We start with a minibinder of 63 residues, folded into three helices and sitting against a DUF2958 domain-containing protein from Bacteroidales.

Here is the binder: MTPEEERALNVKQIKAIGRRMLVKAGYTPAEAHRLVDEAFKDIPDDVVDALYAYMEEHWEELQ

And here is its target: SKYLHYIKISFIFAPKKSKQQLNNTAMKLLTKAIEKQLAKYPIYSQDGKGGKAQVICKFFNPCGSQTWYILEGEKQDDDYILFALLDNMGEREYGYVSLNELQRVRTRPFGLGIERDMYFTPCKVSEIN

Modelled complex:
């Protein structure tokens, strides 16, 4: 019903719990579990697979159409270099991207950053749509 | 961009802000995703438009 929708929406404006407000930025793009999976897929490891390549995780820009389907990754100094399929309004291209650069993205008007799709189920590139 | 595509983008932004607010309030990221997705499952278009306009107008106060 419309009252249920209104009640659910109002939680966005609810007061913060005071003991939980301190410096809590918990939105990591790369968790330890994903790092473990990426260890199996270093840079170049899926060359030649095309649509059979495994997608490990998915990032997206909540302020735009960009989606990154992460296929490979490797630690490099204090960063990760990721090989990804970038989808932007149905136009797809492969490319490399720095994890640190993605973590630093902020977009106006709300200063939102790139997020990880928490409900993404690992799949092959051909299965993305 | 069509109005429908723009509204879809606005919903994405509202949900991201909602998740940020819930995490700051002490929810885990997974809980925040679940709660926001459920809250916006069947949200009417006019409510989306009004909420986005309210957030854009009052953003500095809401932080």
């Amino acid at each position: 019903s419309k009252y249920l929708h209104y009640i659910k929406i109002s939680f966005i404006f609810a007061p913060k719990k005071s003991k939980q407000q301190l410096n809590n930025t918990a939105m990591k793009l790369l968790t330890k579990a994903i790092e473990k999976q990426l260890a199996k897929y270093p840079i170049y490891s899926q060359d030649g697979k095309g649509g059979k390549a495994q997608v490990i995780c998915k990032f997206f820009n909540p302020c735009g159409s960009q989606t990154w389907y992460i296929l490979e990754g490797e630690k490099q100094d204090d960063d990760y270099i990721l090989f990804a399929l970038l989808d932007n309004m149905g136009e797809r291209e492969y490319g490399y991207v720095s994890l640190n650069e993605l973590q630093r993205v902020r977009t106006r008007p709300f200063g939102l950053g790139i997020e990880r799709d928490m409900y993404f189920t690992p799949c092959k590139v051909s299965e993305i749509n | 961009m069509t109005p429908e595509e723009e509204r879809a983008l606005n919903v994405k932004q509202i949900k991201a802000i909602g998740r940020r607010m819930l995490v700051k309030a002490g929810y885990t990221p997974a809980e925040a995703h679940r709660l926001v997705d459920e809250a916006f499952k069947d949200i009417p278009d006019d409510v989306v438009d009004a909420l986005y306009a309210y957030m854009e107008e009052h953003w500095e106060e809401l932080q």

The binder's first helix lies across target Pro62, Cys63 and Leu112. The second reaches target Met118 and Tyr119, and the third rests against target Phe13 and Phe110. Every structure and binding effect here is computed rather than measured. Each round alters the best binder so far, which I'll call the parent sequence.

We begin with p.Tyr52Leu, at a third-helix tyrosine that leans on target Phe110. Predicted binding is lower. The variant cannot be placed reliably, but leucine may be a poor replacement for a ring meeting another ring.

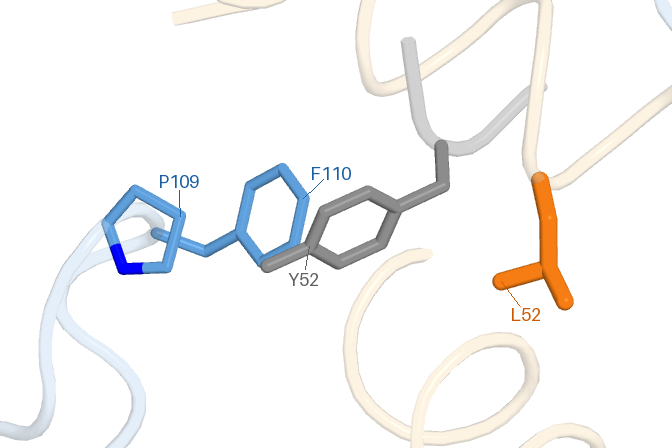
Here is p.Tyr52Leu beside target Pro109 and Phe110, with the old side chain gray, the new one orange and target residues blue. Dashes in these pictures mark polar contacts in a single prediction; some don't hold up in repeat predictions, and the text doesn't count them.

Next, p.Asp42Phe replaces a loop aspartate with no lasting target contact. The predicted change in binding is essentially none, so the parent sequence stays. The pose is uncertain, leaving no evidence that the ring finds a partner.

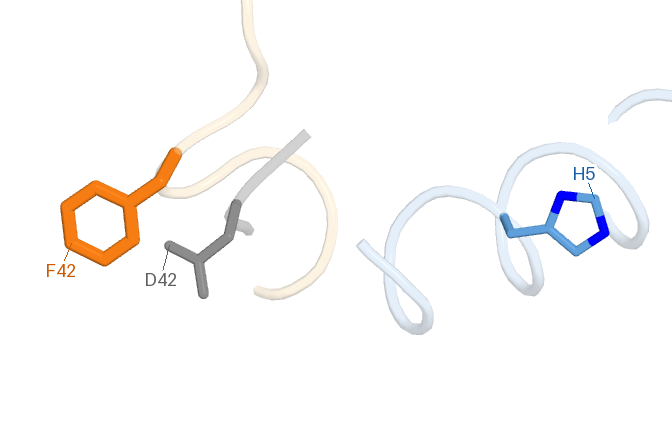
This is p.Asp42Phe with target His5.

With p.Gln13Met, we change a first-helix glutamine lying against target Cys63 and Leu112. The model suggests affinity remains about where it was, and we keep glutamine. No dependable pose emerges, though methionine's similar size may explain the tolerance.

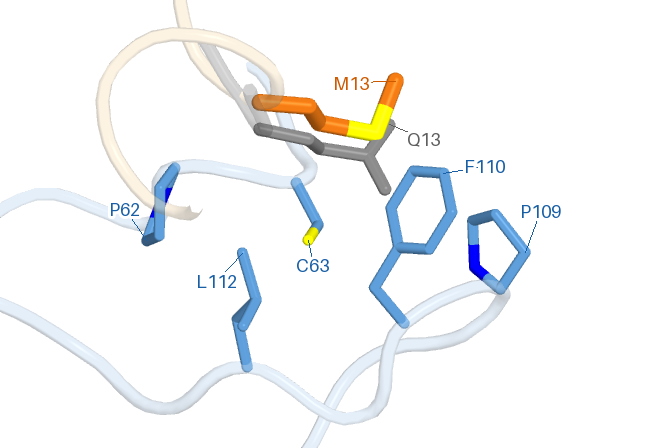
Target Cys63, Phe110 and Leu112 appear with p.Gln13Met.

Now take p.Val36Leu and p.Glu56Met together. The second-helix valine has no regular target partner, and the third-helix glutamate grazes target Phe110. I'd call the pair a predicted loser for binding. Without a trustworthy pose, I can't say why.

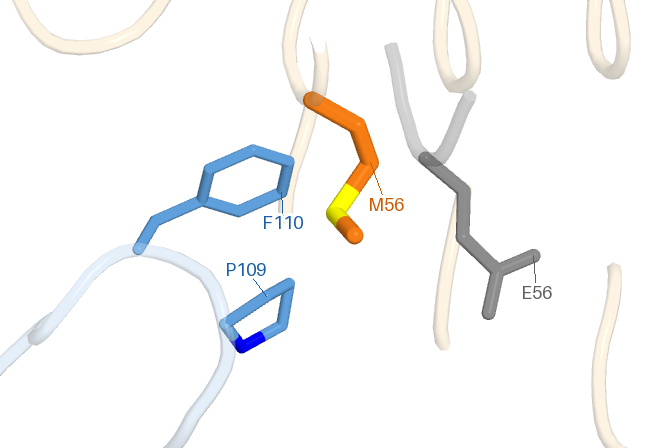
Here is p.Glu56Met near target Pro109 and Phe110.

In the second helix, p.Phe40Met replaces a ring resting on target Ile9. Predicted binding is much higher, and this becomes the parent sequence. Methionine only brushes target Phe11, but the binder shifts: its Ala25 meets target Lys16, its Tyr27 meets target Lys17, and its His33 backbone hydrogen-bonds to target Tyr119. Perhaps trading a rigid ring for a flexible chain lets the whole binder settle better.

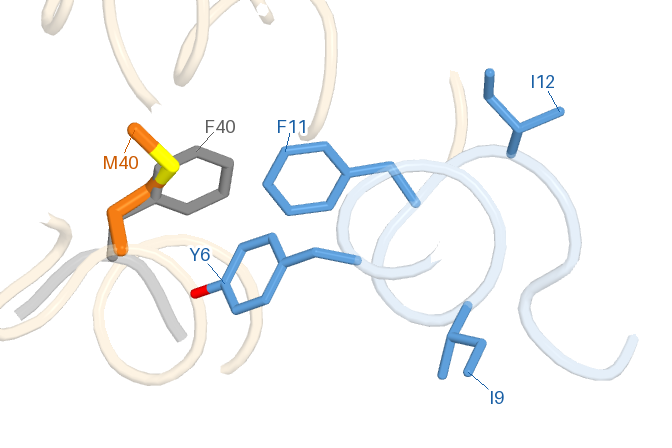
This is p.Phe40Met among target Tyr6, Ile9, Phe11 and Ile12.

The next round combines p.Pro29Met and p.Val47Leu. The second-helix proline touches target Ala26 and Met118, and the third-helix valine touches target Tyr3. The computed effect on binding is a decrease. Methionine meets target Met27 and Met118, and leucine keeps the valine's partner, but binder Arg20 loses its hydrogen bond to the target Phe110 backbone. That loss may contribute, whichever substitution causes it.

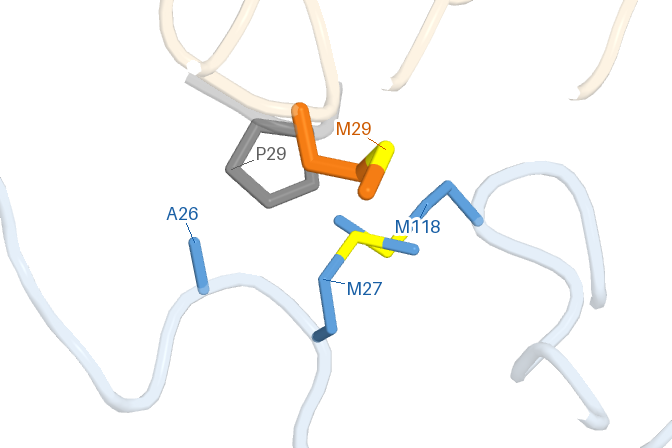
Target Ala26, Met27 and Met118 accompany p.Pro29Met.

Consider p.Ala39Gly with p.Leu51Ala, in the second and third helices, where the old residues contact target Phe11 and Ile7, respectively. The model puts affinity far lower than before. The placement is unresolved, but both substitutions remove nonpolar surface, and glycine may also loosen its helix.

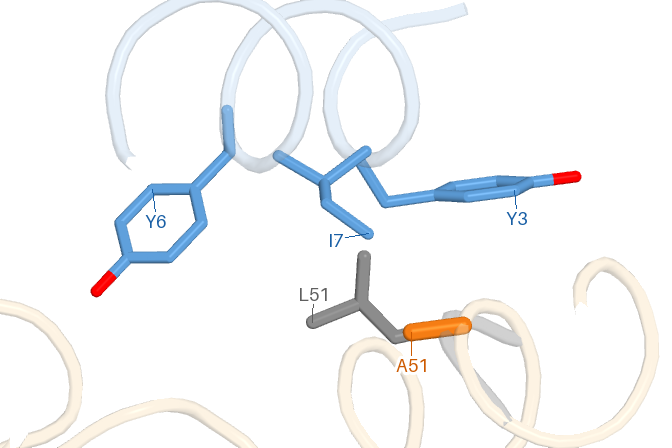
Here p.Leu51Ala is laid onto the parent's pose, beside target Tyr3, Tyr6 and Ile7.

Then comes p.Val47Ile alone, at the valine against target Tyr3. I'd expect this one to lose on binding. Isoleucine keeps the same partner, so contacts don't explain it. Together with the leucine variant, it hints that extra bulk is unhelpful here.

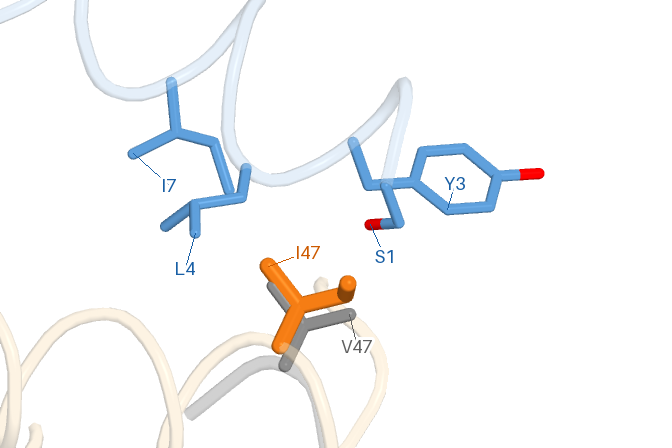
This is p.Val47Ile with target Tyr3, Leu4 and Ile7.

With p.Glu31Tyr, we replace a second-helix glutamate that forms a salt bridge with target Lys17. Modelled binding is lower. Tyrosine finds no stable partner and the pose moves, separating binder Tyr27 from target Lys17 and binder Glu56 from target Phe110. The charge pair probably helps position the binder.

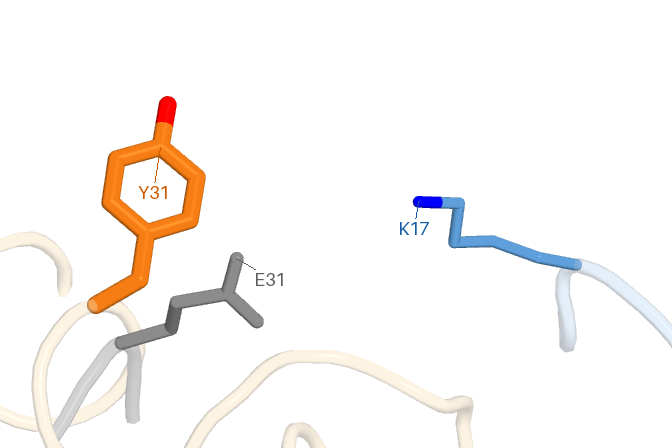
Target Lys17 is shown with p.Glu31Tyr.

Now p.Tyr52Arg revisits the tyrosine against target Phe110. The predicted change in binding is a large decrease. There is no reliable pose to inspect, but a charged, flexible side chain plausibly suits this aromatic patch poorly.

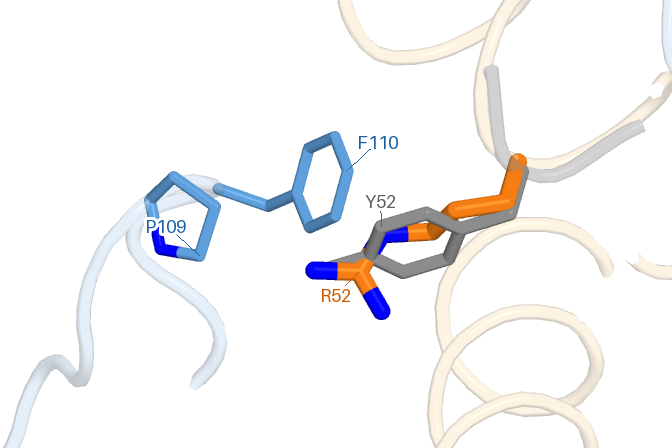
Here is p.Tyr52Arg beside target Pro109 and Phe110.

In the first helix, we pair p.Leu9Arg with p.Gln13Tyr. The leucine covers target Cys63 and Gly64, while the glutamine now touches target Cys63, Phe110 and Leu112. The model suggests much lower affinity, with no clear placement. Added charge, added bulk or both could be responsible.

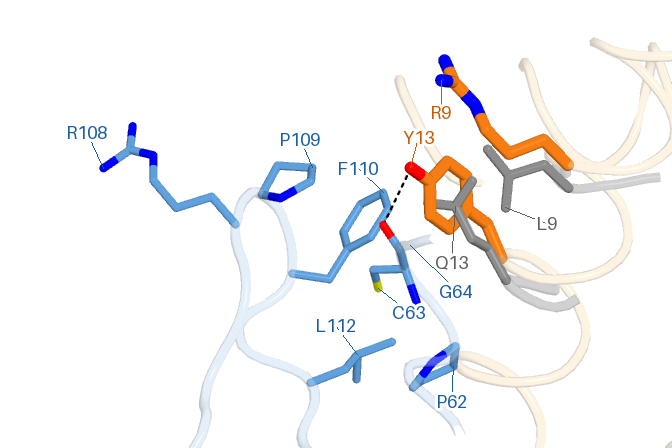
Both p.Leu9Arg and p.Gln13Tyr appear with target Cys63, Gly64, Phe110 and Leu112.

The same p.Gln13Tyr now accompanies p.Tyr54Val, at a third-helix tyrosine that just skims target Lys8. I'd call this a heavy loser for predicted binding. Again the pose is uncertain. The shared tyrosine may crowd the interface, although neither round isolates it.

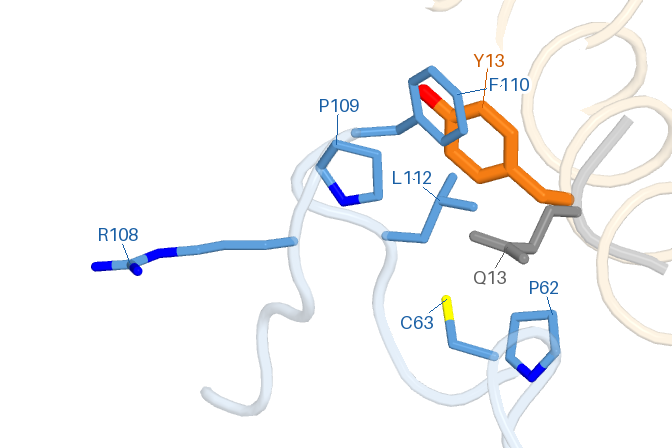
Here p.Gln13Tyr is overlaid on the parent's pose, near target Cys63, Phe110 and Leu112.

Next is p.Ala25Ile. This first-helix alanine nestles against target Lys16, and its backbone hydrogen-bonds to that of target Lys17. Computed binding is far lower. Isoleucine holds no consistent contact, and although binder Arg20 gains target Leu112, binder Leu9 loses target Cys63. A branched side chain may keep the two backbones from approaching closely.

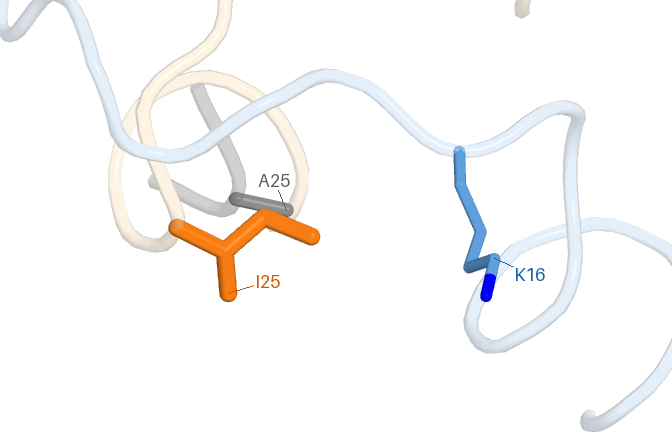
This is p.Ala25Ile beside target Lys16.

We return to p.Gln13Met, this time with p.Tyr52Phe. Both old residues touch target Phe110, and the glutamine also meets target Cys63 and Leu112. The predicted effect is a decrease in binding. Both replacements keep target Phe110, and methionine keeps target Cys63. Elsewhere, binder Arg20 and His33 lose hydrogen bonds, and binder Ala25 slips off target Lys16. Since methionine alone was neutral on an earlier parent, the tyrosine hydroxyl may matter, but that is an inference.

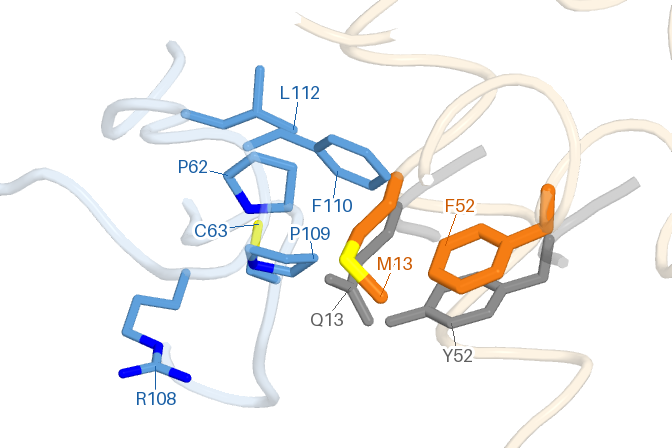
Target Cys63, Phe110 and Leu112 accompany p.Gln13Met and p.Tyr52Phe.

With p.Met21Phe, we change a first-helix methionine resting on target Ile12. The model puts affinity much higher, and the substitution joins the parent sequence. The ring contacts both target Phe11 and Ile12. That broader hydrophobic packing seems to outweigh losing the contact between binder Ala25 and target Lys16.

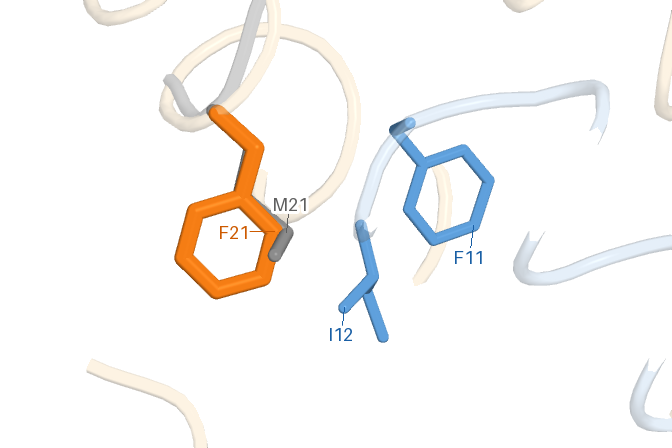
Here is p.Met21Phe with target Phe11 and Ile12.

Now take p.Ala16Leu and p.Arg34Lys. The first-helix alanine sits against target Pro62 and Leu112, and the second-helix arginine lightly brushes target Tyr119. I'd expect the pair to lose badly on binding. Leucine meets target Pro62 and Glu115, lysine has no lasting partner, and the binder shifts. New contacts form, including a salt bridge from binder Arg20 to target Glu115. However, binder Arg19 loses its own bridge there, and hydrogen bonds to the target backbone at Gly64 and Phe110 disappear. Leucine may be too large, though it isn't tested alone.

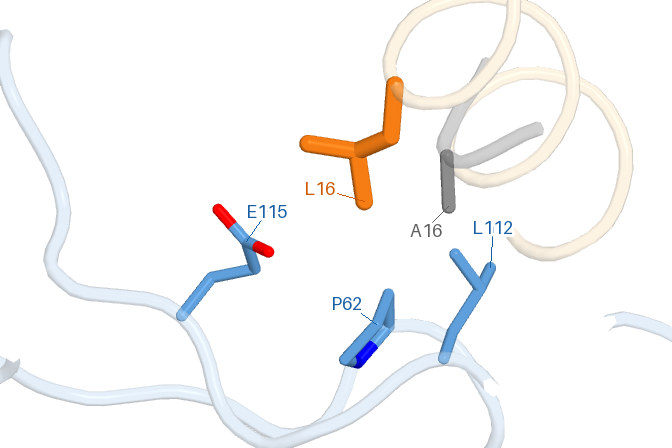
This is p.Ala16Leu among target Pro62, Leu112 and Glu115.

Another round brings p.Arg20Lys and p.Ala30Met. The first-helix arginine hydrogen-bonds to the target backbone at Phe110 and Gly111, and the second-helix alanine scarcely reaches target Met118. Predicted binding is higher, and both substitutions carry forward. Lysine only grazes target Met27, Phe110 and Gly111, while methionine settles against target Met118. The added packing may offset the lost hydrogen bonds, but neither substitution can take sole credit.

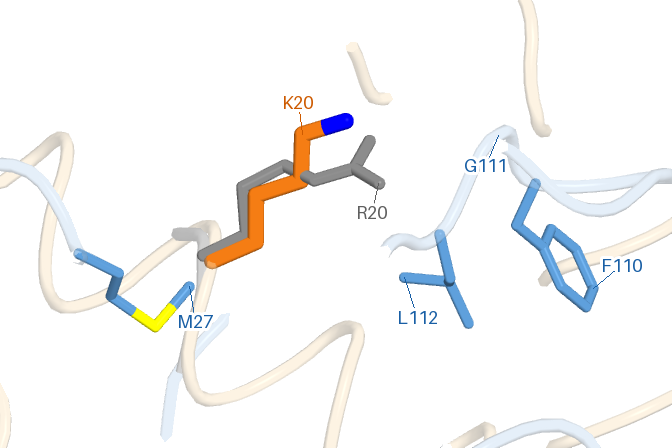
Target Met27, Phe110 and Gly111 appear with p.Arg20Lys.

Then p.Leu9His joins p.Lys24Tyr in the first helix. The leucine lies on target Cys63 and Gly64, and the lysine has no regular partner. The computed change in binding is a large decrease. Histidine keeps both contacts and hydrogen-bonds to the target Cys63 backbone, while tyrosine reaches target Lys17. The binder shifts and gains some packing, but its Lys12 loses hydrogen bonds to target Asn61 and Gly64, and its Val23 leaves target Met27. The new contacts apparently cannot replace those lost.

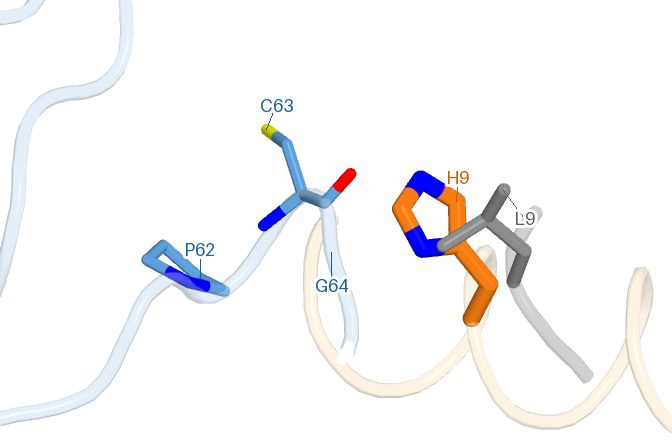
Here is p.Leu9His beside target Pro62, Cys63 and Gly64.

The best design therefore carries p.Arg20Lys, p.Met21Phe, p.Ala30Met and p.Phe40Met, and is predicted to bind far better than the start, with a confidently modelled interface.

Its sequence is: MTPEEERALNVKQIKAIGRKFLVKAGYTPMEAHRLVDEAMKDIPDDVVDALYAYMEEHWEELQ

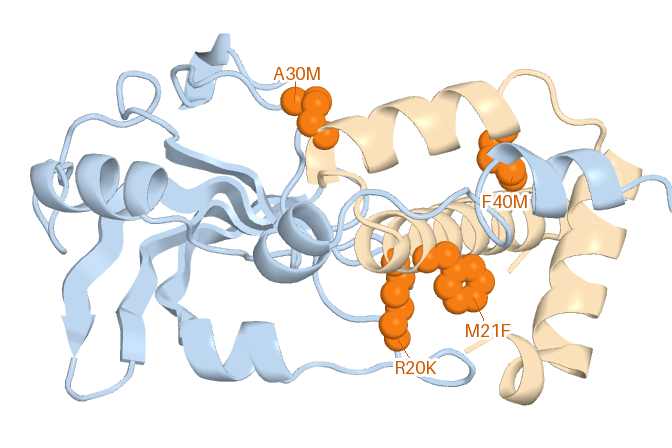
The whole complex shows the target in pale blue and the binder in pale orange, with side chains that differ from the start as orange spheres.

So what does this target want? The predictions most clearly favor an aromatic ring at binder position 21, beside target Ile12, and flexible methionine over phenylalanine at binder position 40. They also favor binder Lys20 and Met30 as a pair. They support keeping binder Tyr52 against target Phe110, binder Glu31 paired with target Lys17, and small side chains at binder Ala25 and Val47. The preferred pose also retains hydrogen bonds from binder Lys12 to the target backbone and a salt bridge from binder Arg19 to target Glu115.

More tentatively, because the evidence comes from paired substitutions, the predictions favor keeping binder Leu9, Ala16, Ala39 and Leu51, and avoiding tyrosine at binder position 13. Overall, they argue against adding bulk where the chains already fit closely, putting charge on nonpolar patches, or gaining new contacts at the cost of an established pose's polar anchors.